The starting design is a 91-residue minibinder that lays two helices against an SH3 domain-containing protein from Pisolithus (the target sequence may be just one domain of it).

Target: MADVDESTSLRVRSLYTYEAQRTEDLSFGENIVIEAHPSKSGGDWWYSTTANDGRSGFFPQTYVQVLEPVQATALYSYEGSGPDELSFNEGDVLTIVDRVESDWWRAERDGVVYAVPAAYMEVAEG

Starting design: NKKLAELEKKLAKQAHTNARIGRYFKDKNISEKQKEELASLRKLFHFYFDTFRKLLKEGNDEEAEKLYEEMQRIYKEYMKVAKEVLKELNQ

Computed backbone of the complex, before any changes:
Amino acid sequence: MADVDESTSLRVRSLYTYEAQRTEDLSFGENIVIEAHPSKSGGDWWYSTTANDGRSGFFPQTYVQVLEPVQATALYSYEGSGPDELSFNEGDVLTIVDRVESDWWRAERDGVVYAVPAAYMEVAEG
Amino acid sequence: NKKLAELEKKLAKQAHTNARIGRYFKDKNISEKQKEELASLRKLFHFYFDTFRKLLKEGNDEEAEKLYEEMQRIYKEYMKVAKEVLKELNQ
């Protein structure tokens, strides 16, 4: 805990499944959103104080991507194709947490990240 | 301009079709060269679509219409490449 920057809280998305290897580690699945505290020293291990199920622990920082959310408005209605896609109506405001890909963005709803069609989104700053 | 708004909606649907095809091939056993070619065309289409929307905001309707026609050529090429990749996958 001495190396944990408790004053800094970042929202991160897991890129890969991590299976805890120590009792102080946090296990998580791929593509979840958690709150994390970075290492003060810039080390490889970050700490989560809040997981969806109230668990906490250390994890490798290379397994997550720091999120910089933006708000976007849906230009058209969309019916998602499967559980990993988000359905939405024209005019809905979505929180977009990842725009790395040009085709599919990641939107968060209730702590879960979904794929949305980028072409259907208009980011608030135009 | 009602005409340009309809073209924008058509382009958004085409961009989504391109993205859907890309997702279909993501977990298929196709070559890295085939994946790269499909991705390059999707990226080019998306770049031009962003430019199209910018031209609309600037009121540059004539250039937007020219870009629309070029985007149709890119869309047709993407569909052609996707069909060729699908044919090879099914052999």

Helix 1 of the binder runs across the target's aromatic residues Y76, Y78, W104 and Y120 and reaches the acidic pair D84 and E85. Helix 2 meets the target's S102, D103 and A119.

All structures, and the effect of every mutation, are computed rather than measured. Each mutant is made from the baseline, the best design so far, and compared with it. Mutated residues always belong to the binder.

## Mutant 1

Q: In helix 1, K9 rests on the target's Y76, while R20 hydrogen-bonds to Y78, forms a salt bridge with E85 and packs against W104. What do K9I and R20H do together?

A: The mutant ranks worse, and no reliable pose emerges. Histidine is shorter than arginine and mostly uncharged, so it may miss E85, but either mutation could be responsible.

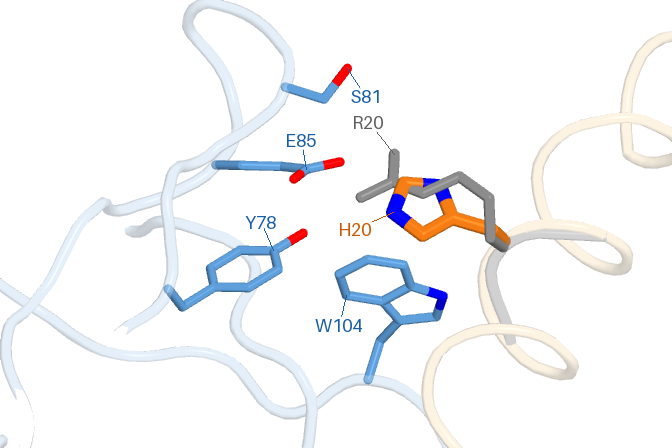
R20H laid onto the baseline's pose near Y78, S81, E85 and W104, with the old side chain gray, the new one orange and target residues blue. Here and below, any dashes link polar atoms that lie close in one sampled model; the text follows the consensus of the predictions, so the two can differ.

## Mutant 2

Q: F49, in helix 2, lies against the target's A119. How does F49Y fare?

A: It ranks better and becomes the baseline. Y49 keeps the packing and hydrogen-bonds to the A119 backbone, so the added hydroxyl probably explains the gain. The binder's R53 trades its own bond to that backbone for a salt bridge with E122, and its A12 and H46 now touch A119.

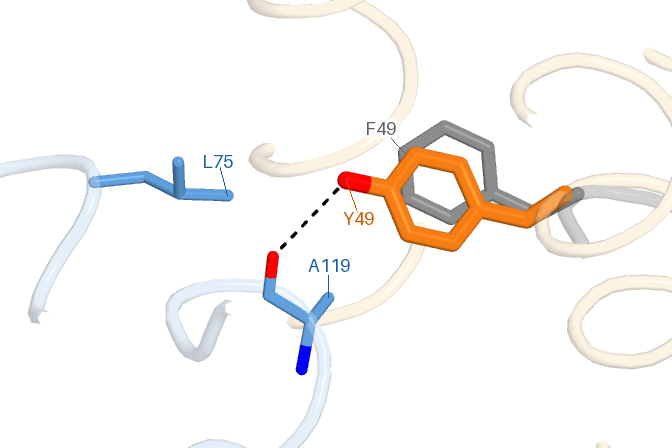
F49Y beside the target's L75 and A119.

## Mutant 3

Q: A19, in helix 1, sits against the target's D103 and W104, with a backbone hydrogen bond to W104. K57, in helix 2, pairs with the target's E122 and E125. What follows from A19L with K57M?

A: Predicted affinity is far lower, and the binder cannot be placed with confidence. Leucine may crowd a close contact, and methionine cannot form salt bridges; the two effects are not separated.

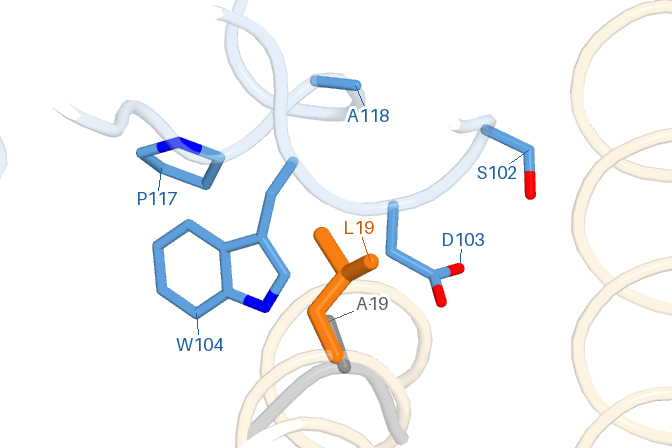
A19L laid onto the baseline's pose near the target's D103, W104 and P117.

## Mutant 4

Q: Y49 packs on the target's A119 and bonds to its backbone. What is the effect of Y49E?

A: This mutant ranks far lower and has no dependable pose. Glutamate lacks the ring and cannot donate a hydrogen bond when charged, which likely makes it a poor partner for A119.

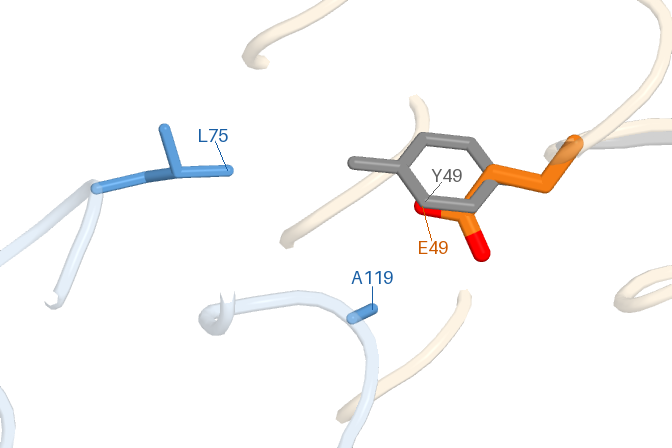
Y49E laid onto the baseline's pose beside the target's L75 and A119.

## Mutant 5

Q: A12, in helix 1, nestles among the target's Y76, A119 and Y120, and K57 pairs with E122 and E125. How does A12I with K57H compare?

A: It ranks far worse, leaving the pose uncertain. Isoleucine may be too bulky here, or histidine may lose the attraction to the glutamates.

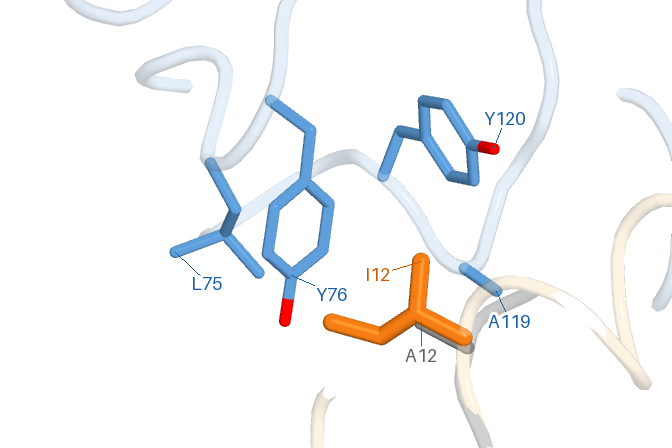
A12I laid onto the baseline's pose among the target's L75, Y76, A119 and Y120.

## Mutant 6

Q: K9 touches the target's Y76, and R42, in helix 2, packs against D103 and forms a salt bridge with it. What happens with K9R and R42Q?

A: The pair gives a much lower predicted affinity and no trustworthy pose. K9R keeps its charge, so losing the bridge to D103 is a plausible cause, though R42Q is not tested alone.

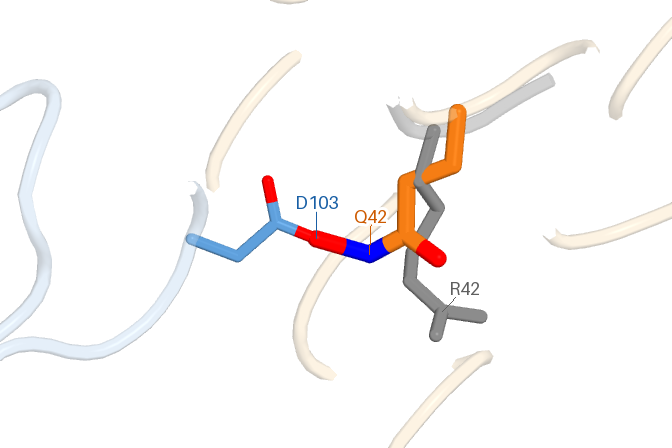
R42Q next to the target's D103.

## Mutant 7

Q: K9 lies on the target's Y76. What does K9I do by itself?

A: The mutant ranks far below the baseline, without a settled pose. Lysine's long, flexible chain may lie along the ring in a way that short, branched isoleucine cannot.

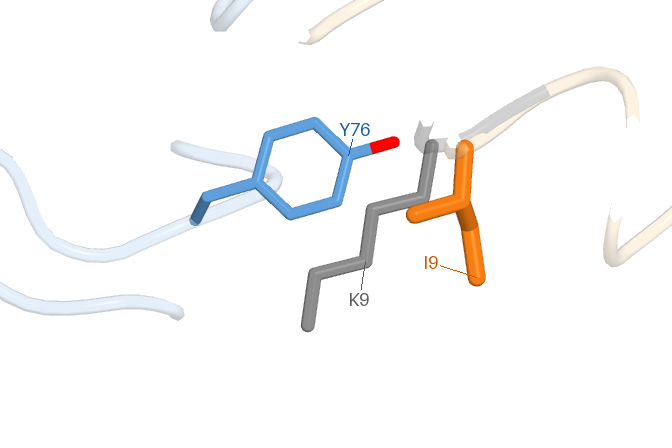
K9I next to the target's Y76.

## Mutant 8

Q: A12 contacts the target's Y76, A119 and Y120, while K43, in helix 2, only grazes S102. Where does A12L with K43I rank?

A: Far lower, and its placement is unreliable. Both mutants that enlarge A12 fare badly, suggesting a tight space, although each carries a second mutation.

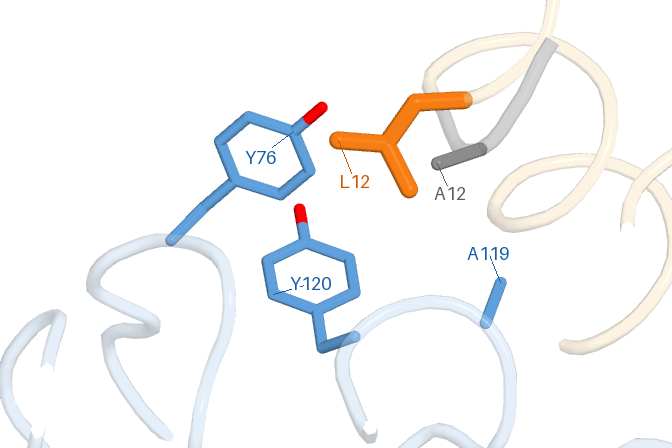
A12L among the target's Y76, A119 and Y120.

## Mutant 9

Q: A15, in helix 1, makes only faint contact with the target's A119. What comes of A15L?

A: Predicted affinity is much lower, and no convincing pose is found. The faint contact does not explain this; perhaps a small residue lets the helix approach the target closely.

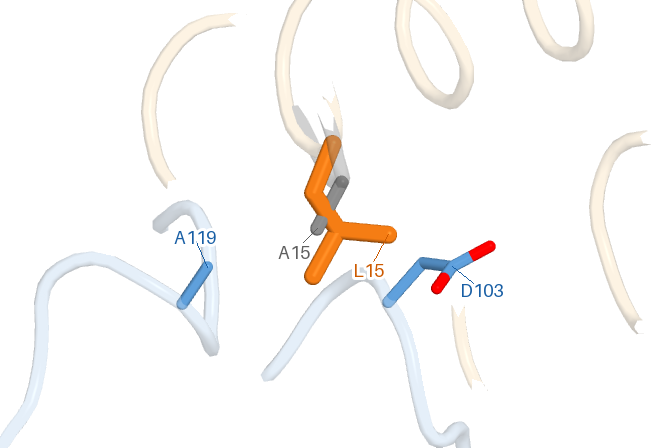
A15L near the target's D103 and A119.

## Mutant 10

Q: A15 skims the target's A119, and R20 engages Y78, E85 and W104. How do A15N and R20E fare?

A: Together they rank far worse, with the pose in doubt. Glutamate at 20 would be expected to repel E85. Asparagine may also crowd position 15 and is less suited to a helix than alanine.

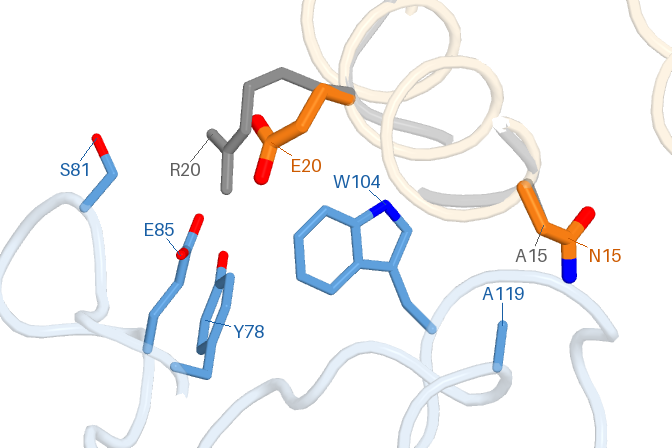
R20E and A15N laid onto the baseline's pose near the target's Y78, E85, W104 and A119.

## Mutant 11

Q: R20 bonds to the target's Y78 and E85 and leans on W104, while Y49 holds A119. What is the result of R20L with Y49E?

A: The ranking is far lower, and no firm pose results. Y49E does comparable damage alone, so little can be learned about leucine at 20.

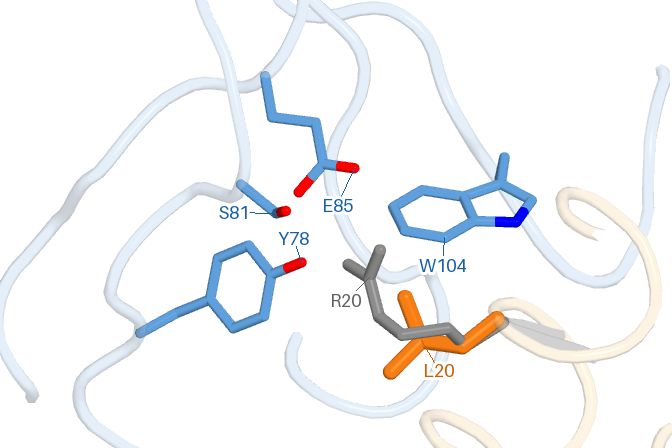
R20L laid onto the baseline's pose near the target's Y78, S81, E85 and W104.

## Mutant 12

Q: H16, in helix 1, is surrounded by the target's Y78, W104, P117 and Y120 and hydrogen-bonds to Y78. What does H16Y do?

A: It ranks worse. Y16 packs on the same residues without the hydrogen bond, and the binder's A12 loses touch with A119 and Y120. The larger ring may push the helix outward.

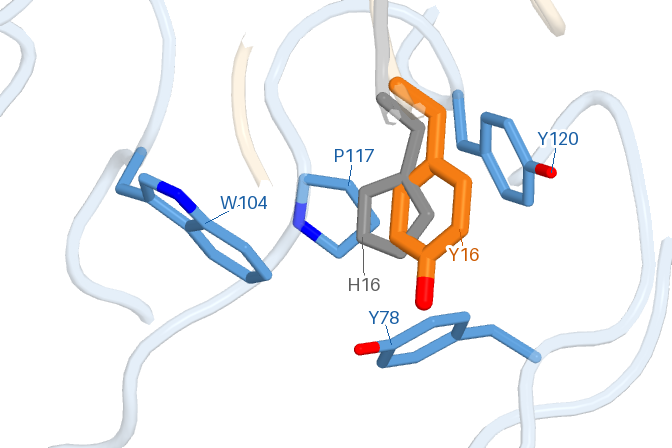
H16Y among the target's Y78, W104, P117 and Y120.

## Mutant 13

Q: With H16 in that same pocket, bonded to the target's Y78, how does H16I compare?

A: Its predicted affinity is far lower, and the pose is unresolved. Isoleucine branches right beside the backbone, a shape that may fit this pocket poorly.

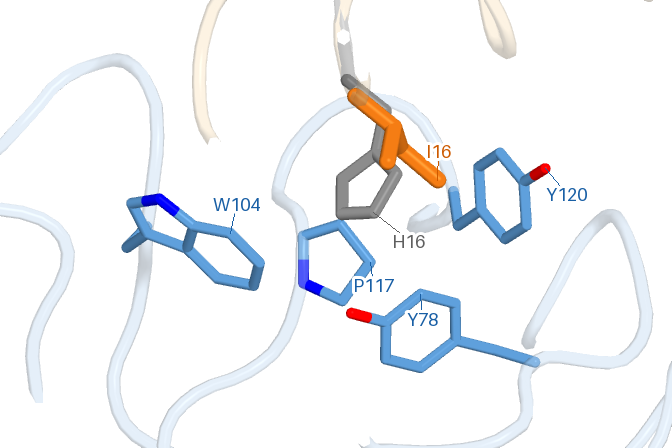
H16I among the target's Y78, W104, P117 and Y120.

## Mutant 14

Q: H16 occupies the target's aromatic pocket. R23, farther along helix 1, forms salt bridges with D84 and E85 and packs on W104. What happens with H16L and R23K?

A: The mutant ranks higher, and both mutations enter the baseline. L16 packs on Y78, P117 and Y120, giving up the hydrogen bond and the W104 contact. K23 keeps the salt bridges but leaves W104. The binder's R20 shifts its packing from W104 to Y78, and its A12 loses A119.

Leucine is smaller than tyrosine and branches farther out than isoleucine, so it may fit better than either. Neither mutation can be credited alone, but the histidine's hydrogen bond appears dispensable.

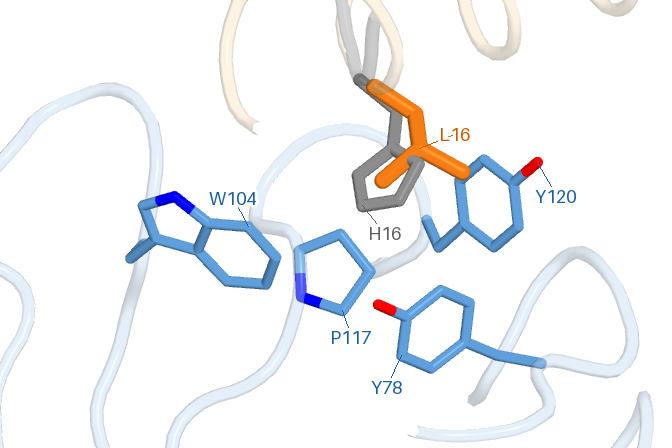
H16L among the target's Y78, W104, P117 and Y120.

## Mutant 15

Q: E8, in helix 1, just brushes the target's Y76, and A19 sits against D103 and W104. How do E8L and A19L fare?

A: They rank far worse. L8 remains marginal, L19 keeps its packing and adds P117, and the binder's R20 stops packing on Y78. L19 also lacks the backbone hydrogen bond to W104. Both mutants containing A19L fare badly, which suggests its bulk disturbs this close approach.

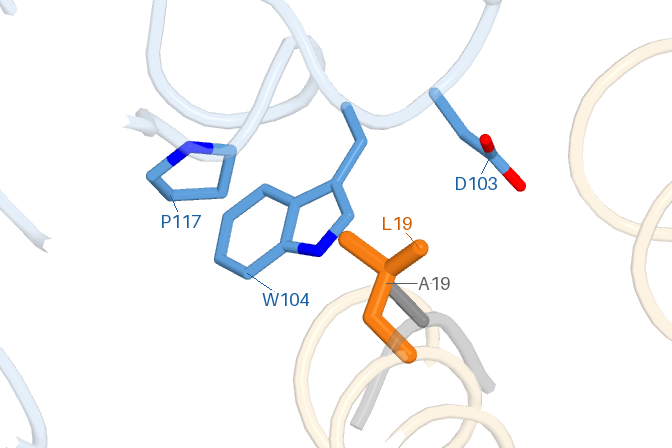
A19L beside the target's D103, W104 and P117.

## Mutant 16

Q: E8 is at the fringe of the target's Y76, and K9 rests on it. What do E8D and K9R bring?

A: Predicted affinity is lower. D8 and the backbone of R9 both hydrogen-bond to Y76, while the binder's R53 bonds to the A119 backbone and its K57 pairs with E125. However, Y49 loses its bond to A119, H46 leaves A119, and R20 stops packing on Y78. These losses may outweigh the new bonds.

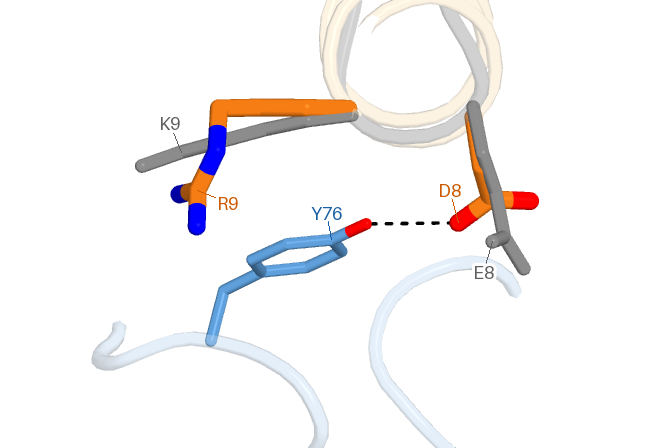
K9R and E8D beside the target's Y76.

## Mutant 17

Q: E8 hardly reaches the target's Y76. R20 packs on and hydrogen-bonds to Y78 and forms a salt bridge with E85. Where does E8K with R20K rank?

A: It ranks better, and both mutations are kept. K8 only grazes L75 and Y76. K20 packs on Y78 and W104 and hydrogen-bonds to S81, giving up the bonds to Y78 and E85. Lysine may fit better between the rings, or E8K may help by making the binder more positive toward an acidic target.

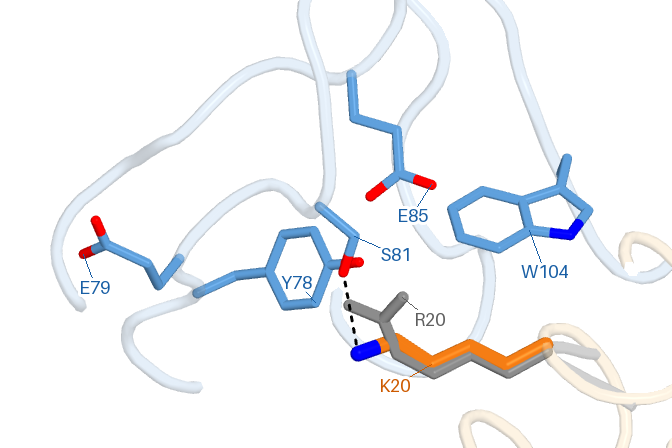
R20K near the target's Y78, S81, E85 and W104.

## The final design

The best design is mutant 17, carrying E8K, H16L, R20K, R23K and F49Y. It ranks far better than the start, and its interface is predicted with confidence.

Final design: NKKLAELKKKLAKQALTNAKIGKYFKDKNISEKQKEELASLRKLFHFYYDTFRKLLKEGNDEEAEKLYEEMQRIYKEYMKVAKEVLKELNQ

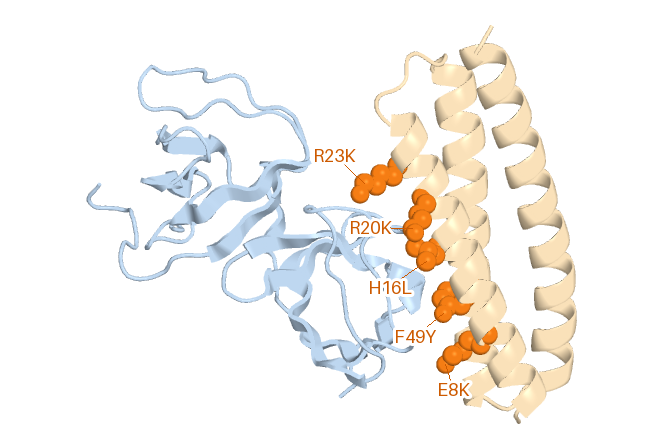
The final complex, with the target pale blue, the binder pale orange and side chains that differ from the start as orange spheres.

## What this target wants

On helix 1, the predictions favor close packing against the target's aromatic residues: lysine at 9 along Y76, small alanines at 12, 15 and 19, and leucine at 16 against Y78, P117 and Y120. Lysine suits 20, between Y78 and W104, and 23, facing D84 and E85.

On helix 2, they favor tyrosine at 49 to pack on A119 and bond to its backbone, with H46 touching S102, A118 and A119. Positive side chains meet the target's acidic ones: R42 with D103, and R53 and K57 with E122.

The predictions disfavor isoleucine at 9 or 16, tyrosine at 16, leucine at 15 and glutamate at 49. Paired mutations also suggest avoiding bulk at 12 and 19 and keeping positive charge at 20, 42 and 57.